Interviewer: The target is the DUF493 domain-containing protein from Ceratopteris richardii.

Target sequence: MANGVDRSVEIIEGPEPGYFEVHVRCPKRPTVVELVIIAVERMSSRLYSLNLSMEPSISLSVVAKKAEGRTSEDLAILHDMLKALIDVP

Starting minibinder sequence: MTRIPVFIKGSKDALEAIKDLVFNIADLAYEGDDYLLFFFDFYSEGDIEHFRRVLHEVLRRLRPFRAQ

A model of the two together, with the target as the first chain:
């Protein structure tokens, strides 16, 4: 059922060097937010903000800075991982 | 010093589930009808780990409300 419930991941880099934003929207599921945060933390030296809305569905926004040595390719991998995570029914 | 804002919007029951934890441990906290906004201040690596533990406990308490 693709209509009515948004399942999306968007990662936006910059404009400050190393900064990135992660925006996740998906249906309510018990552990999804924790799993997303863990994945973002693994790519990050630091979190700068977290915005979570649980109604009517999950909307999560995180601002972070890439850990040393992480690249845009790593963020592309993160995107694919998060997409797979939220596509699970 | 770093200050991390955490904004959580949800049902009144969800916010009540975390409110006492938040007001006991956050450096600043504000409550609206359908949200809590709270801030963590930390100065060192140890404080960052404390923030992560607290954040995950908050998320764990909210888990039932994400099943609904």
């Amino acid at each position: 059922m693709a209509n009515g419930v948004d399942r999306s991941v968007e990662i936006i880099e910059g404009p400050e060097p190393g900064y990135f934003e992660v925006h996740v929207r998906c249906p309510k599921r018990p552990t999804v937010v924790e799993l997303v945060i863990i994945a973002v933390e693994r790519m990050s030296s630091r979190l700068y903000s977290l915005n979570l809305s649980m109604e009517p569905s999950i909307s999560l926004s995180v601002v972070a800075k890439k850990a040393e040595g992480r690249t845009s390719e790593d963020l592309a991998i993160l995107h694919d991982m998060l997409k797979a995570l939220i596509d699970v029914p | 010093m770093t200050r991390i804002p955490v904004f959580i919007k949800g049902s009144k029951d969800a916010l009540e589930a975390i409110k006492d934890l938040v007001f006991n441990i956050a450096d600043l906290a504000y409550e609206g009808d359908d949200y809590l906004l709270f801030f963590f201040d930390f100065y060192s690596e140890g404080d960052i780990e404390h923030f992560r533990r607290v954040l995950h406990e908050v998320l764990r308490r909210l888990r039932p409300f994400r099943a609904q």

Designer: All structures and binding effects here are computed estimates, which only experiments could confirm.

Interviewer: How does the first candidate, p.Gln68Glu in the binder, fare?

Designer: It is computed to be neutral, so the starting design remains the incumbent, our best so far. Glutamine at the binder's tip only grazes target Lys28, and glutamate does no more despite its complementary charge.

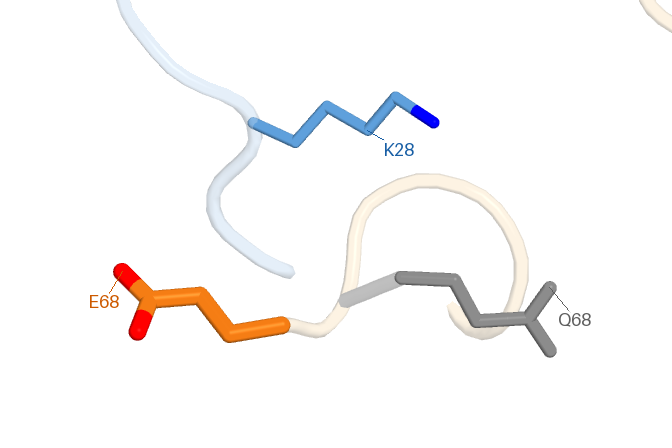
The p.Gln68Glu change, with the old side chain gray, the new one orange and target Lys28 blue. Dashes in these pictures mark polar contacts in a single prediction; the text follows the consensus of the predictions, so the two can differ.

Interviewer: What about p.Ile8Tyr, in the first strand?

Designer: That is predicted to diminish binding sharply, and isoleucine stays. It lightly brushes target Leu52 and Met54, whereas the tyrosine candidate has no reliable placement on the target. The larger ring may not fit.

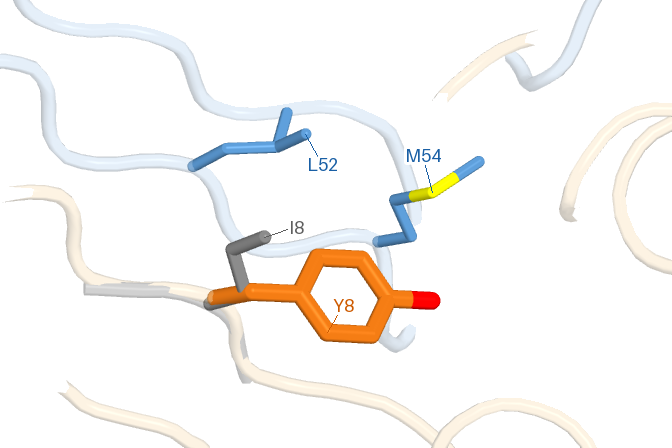
The p.Ile8Tyr change with target Leu52 and Met54.

Interviewer: And p.Arg66His, in the second helix?

Designer: Predicted binding is about unchanged, so the incumbent stands. Histidine keeps the backbone hydrogen bond to target Arg29 and packing against target Val33 and Met54. It loses arginine's contacts with target Pro30 and Ile58 and its salt bridge to target Glu34. New packing elsewhere, including binder Phe51 against target Leu47, may compensate.

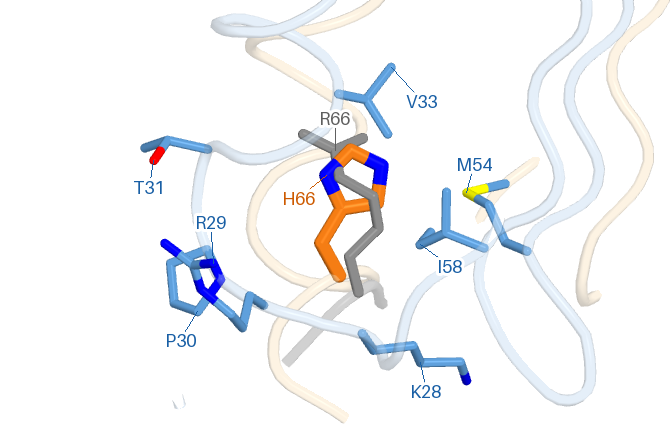
The p.Arg66His change with target Arg29, Pro30, Val33, Met54 and Ile58.

Interviewer: What does p.Leu62Val do in that helix?

Designer: It is computed to be strongly unfavorable and is dropped. Leucine rests against target Met54, while valine leaves the binding arrangement uncertain. Its shorter reach and poorer suitability for helices could both matter.

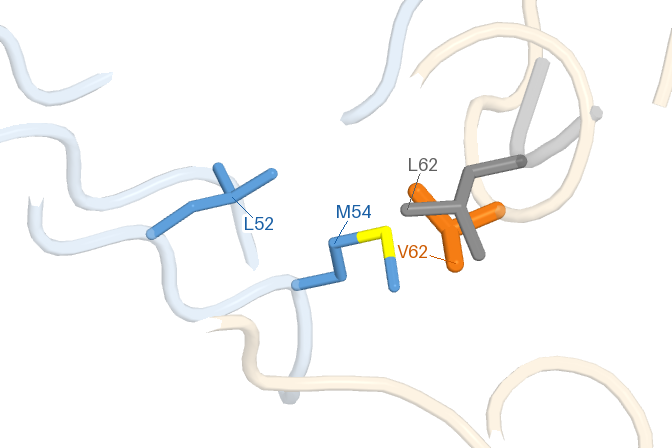
The p.Leu62Val candidate overlaid on the incumbent's pose, with target Leu52 and Met54.

Interviewer: How about p.His56Arg, also in the second helix?

Designer: The change is predicted to diminish binding, so histidine stays. It lies against target Ile38 and hydrogen-bonds to target Glu41. Arginine might seem a natural partner for that glutamate, yet it makes no lasting target contact.

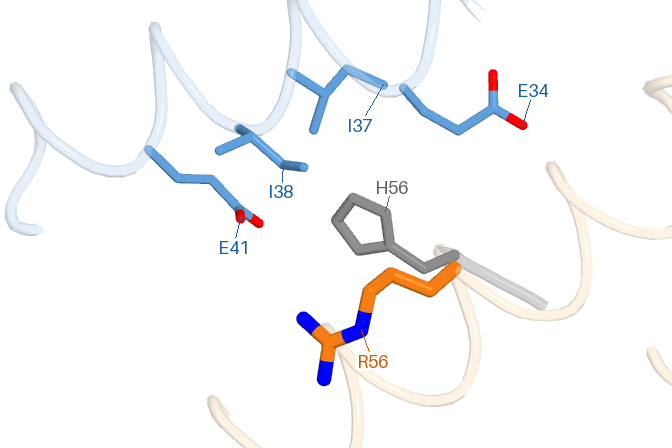
The p.His56Arg change with target Glu34, Ile37, Ile38 and Glu41.

Interviewer: One helical turn along, what happens with p.Leu59Arg?

Designer: This candidate is computed to be highly unfavorable and is set aside. Leucine nestles against target Val33 and Glu34, but no dependable complex emerges with arginine. The spot probably needs a nonpolar side chain despite the nearby acid.

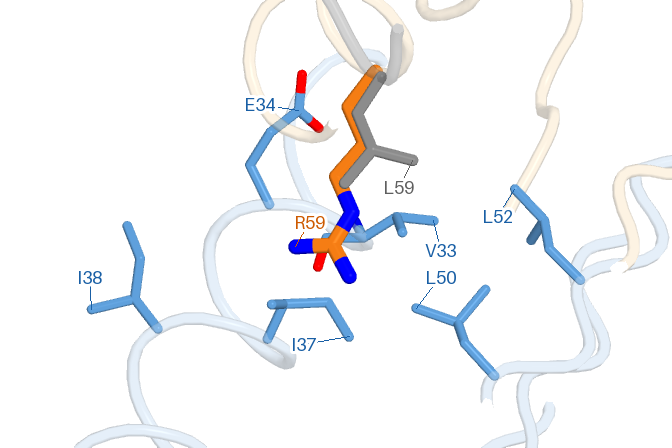
The p.Leu59Arg candidate overlaid on the incumbent's pose, with target Val33, Glu34, Ile37 and Leu52.

Interviewer: And p.Leu59His?

Designer: Histidine is also predicted to diminish binding greatly, so leucine remains. In place of the packing against target Val33 and Glu34, there is again no trustworthy arrangement. That suggests polarity or shape matters, beyond arginine's length and charge.

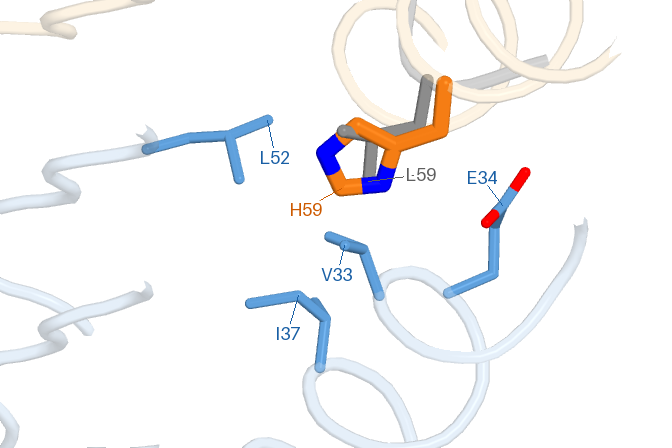
The p.Leu59His candidate overlaid on the incumbent's pose, with target Val33, Glu34, Ile37 and Leu52.

Interviewer: What comes of p.Ile48Tyr, early in the second helix?

Designer: It is predicted to boost binding greatly, and this candidate becomes the incumbent. Isoleucine has no consistent target contact. Tyrosine lies against target Arg46 and hydrogen-bonds to the backbone of target Leu47, so its long ring and hydroxyl plausibly add an anchor. Meanwhile, binder Thr2 leaves target Arg46 and, along with binder Ile4, meets the target's own Tyr48. Binder Leu59 gains contact with target Ile37, while binder His56 loses target Ile38.

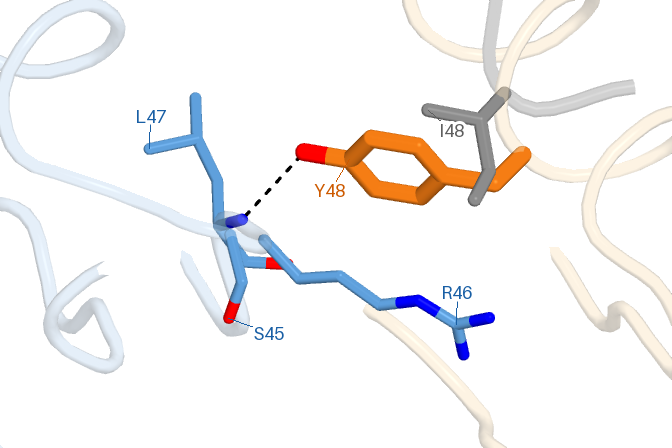
The p.Ile48Tyr change with target Ser45, Arg46 and Leu47.

Interviewer: How does p.Leu59Arg fare on this incumbent?

Designer: Again it is computed to be strongly unfavorable, and leucine is kept. Leucine now touches target Val33, Glu34 and Ile37, while the arginine candidate cannot be placed reliably. The added tyrosine apparently cannot offset a charge in this largely hydrophobic patch.

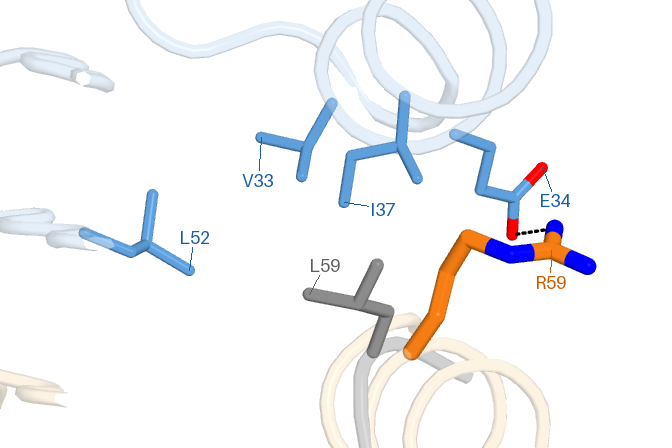
The p.Leu59Arg change with target Val33, Glu34, Ile37 and Leu52.

Interviewer: What about p.Tyr48Asn in the binder?

Designer: Asparagine is predicted to diminish binding, so tyrosine carries forward. The smaller residue only skims target Ser45 and Arg46 and lacks the hydrogen bond to target Leu47. Binder Phe51 and Arg52 gain some packing, but polarity without tyrosine's reach seems insufficient.

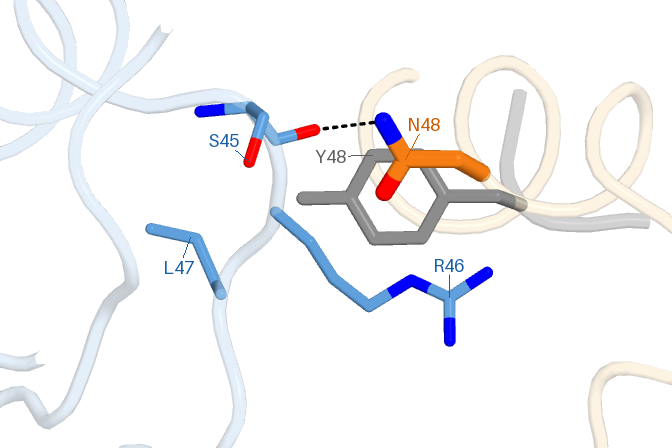
The p.Tyr48Asn change with target Ser45, Arg46 and Leu47.

Interviewer: Back in the first strand, what does p.Ile4Thr do?

Designer: It is computed to be unfavorable, leaving the incumbent in place. Both side chains sit against target Tyr48, so the contacts alone don't explain it. Threonine may simply offer that ring less hydrophobic surface.

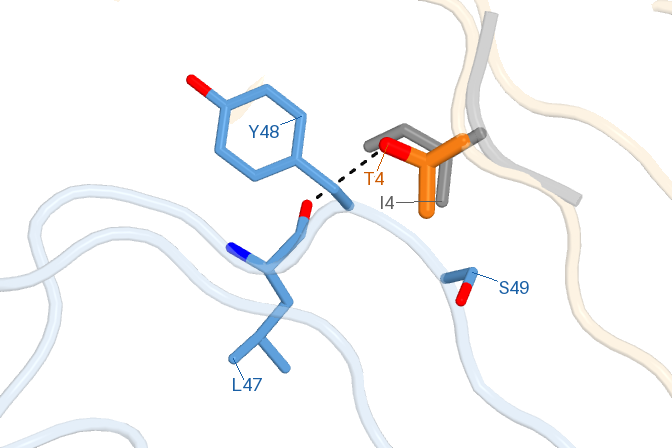
The p.Ile4Thr change with target Leu47, Tyr48 and Ser49.

Interviewer: And p.Ile8Arg?

Designer: That change is predicted to diminish binding severely and is dropped. Isoleucine's contact with target Leu52 and Met54 is light, yet arginine, like tyrosine, yields no convincing complex. A compact hydrophobic residue may be needed here, perhaps partly to support the binder's fold.

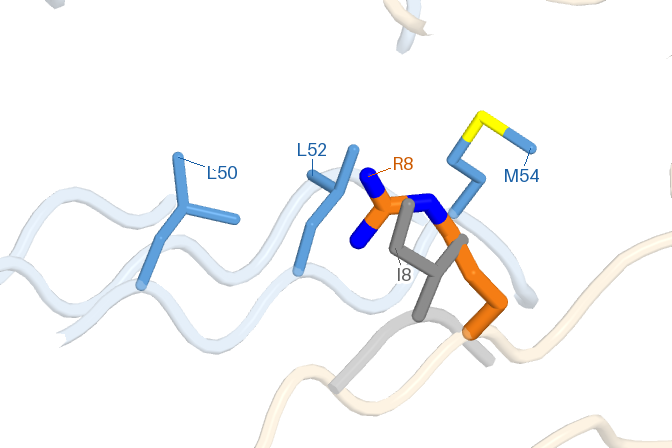
The p.Ile8Arg change with target Leu50, Leu52 and Met54.

Interviewer: How does p.Arg66Leu compare with the incumbent?

Designer: It is computed to be favorable and joins p.Ile48Tyr in a new incumbent. Leucine gives up the salt bridge to target Glu34 and the hydrogen bond to target Pro30. It retains the backbone bond to target Arg29 and packing against target Pro30, Val33, Met54 and Ile58, and adds target Lys28. This mostly nonpolar pocket seems to suit leucine, which contacts more of it than histidine does.

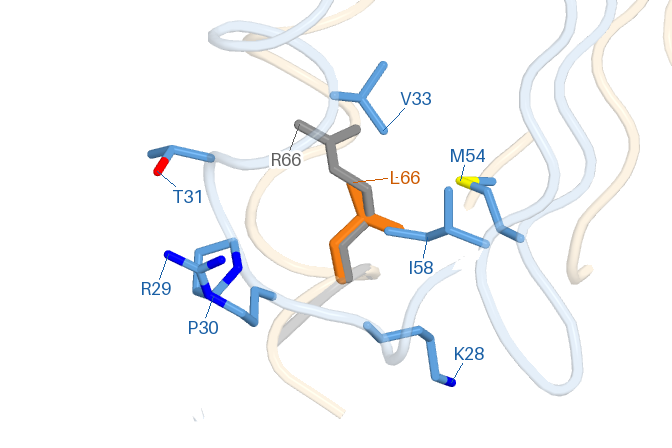
The p.Arg66Leu change with target Lys28, Arg29, Pro30, Val33, Met54 and Ile58.

Interviewer: What happens with p.Ile25Asn, in the first helix?

Designer: The change is predicted to boost binding, and this candidate takes over as incumbent. Neither residue makes sustained contact with the target, so the interface contacts offer no explanation.

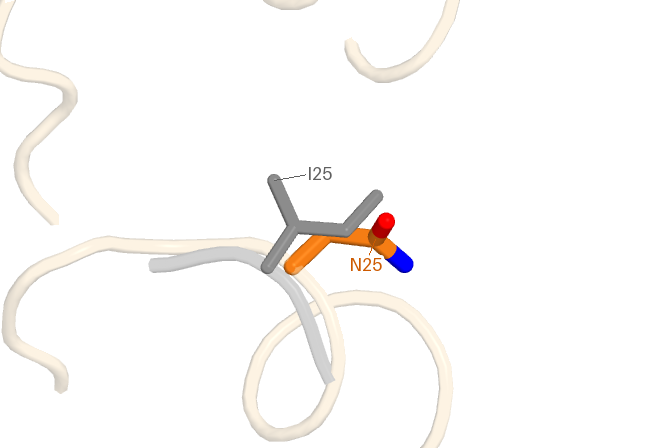
The p.Ile25Asn change, with no target residue close enough to draw.

Interviewer: What about p.Gly10Ala, in the loop after the first strand?

Designer: Computed binding is essentially level, so glycine stays. Alanine settles against target Met54, where glycine only brushes target Met54 and Glu55, but the added methyl group brings no evident benefit.

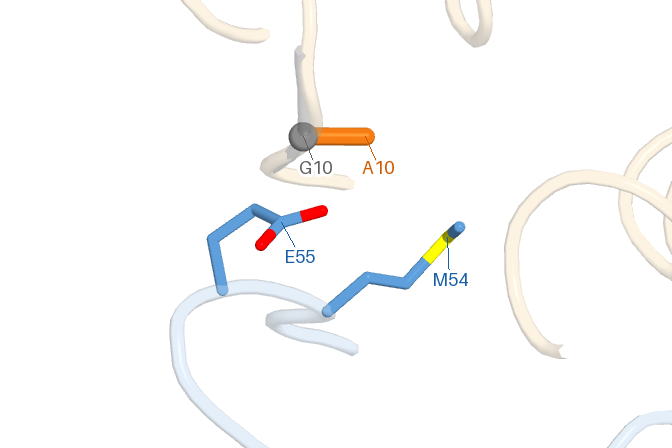
The p.Gly10Ala change with target Met54 and Glu55.

Interviewer: And p.Phe7Thr, within that strand?

Designer: It is computed to be unfavorable, and phenylalanine remains. Threonine preserves the backbone hydrogen bonds to target Leu50 and Leu52, still touches target Asn51, and even adds a hydrogen bond to it. Elsewhere, binder Phe51 gains packing while binder Thr2 and Ile8 lose theirs. Those losses and the missing ring may outweigh the gains.

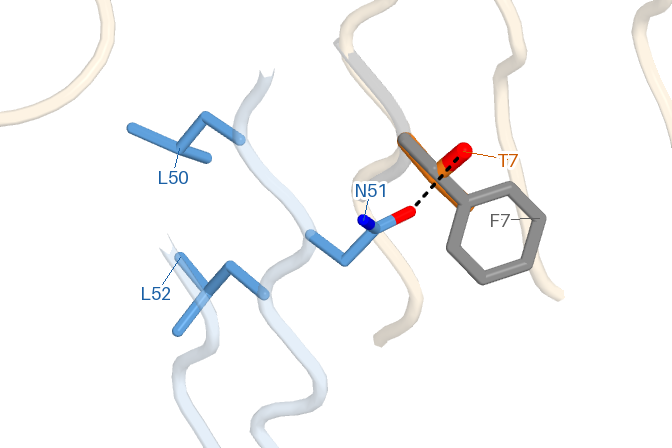
The p.Phe7Thr change with target Leu50, Asn51 and Leu52.

Interviewer: Which candidate ranks highest overall?

Designer: The one carrying p.Ile25Asn + p.Ile48Tyr + p.Arg66Leu, a combination predicted to boost binding greatly over the start.

Its sequence is: MTRIPVFIKGSKDALEAIKDLVFNNADLAYEGDDYLLFFFDFYSEGDYEHFRRVLHEVLRRLRPFLAQ

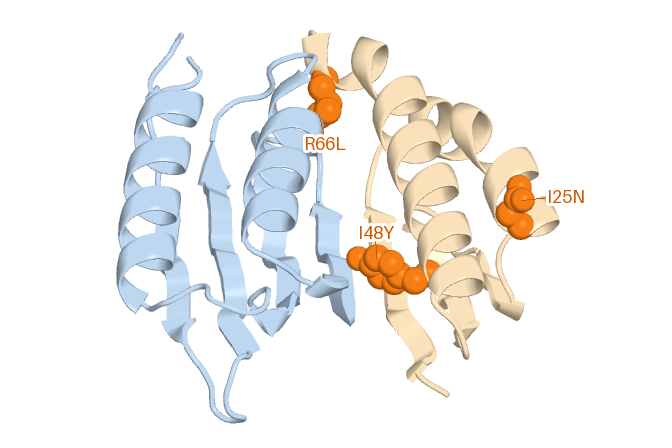
The whole final complex, with the target pale blue, the binder pale orange and side chains that differ from the start as orange spheres.

Interviewer: What does this target want from a binder?

Designer: The predictions favor a paired strand with a helix packed alongside. In the strand, binder Pro5, Phe7 and Lys9 make backbone hydrogen bonds to target Leu50, Leu52 and Met54. Side chains count too, with binder Ile4 and Phe7 preferred to threonine, and compact Ile8 to tyrosine or arginine.

On the binder's helix, they favor tyrosine at position 48, long enough to reach target Arg46 and the backbone of target Leu47. Leucines at binder positions 59, 62 and 66 cover the nonpolar surface around target Pro30, Val33, Ile37 and Met54. Beside them, binder Arg52 and His56 engage target Glu41, and binder Arg63 pairs with target Glu34. Away from the interface, binder Asn25 is favored for unclear reasons.

They argue against charged or polar residues at binder position 59, valine at 62, arginine at 56 and a short side chain at 48. A nearby opposite charge or an extra hydrogen bond is not enough by itself to raise predicted binding.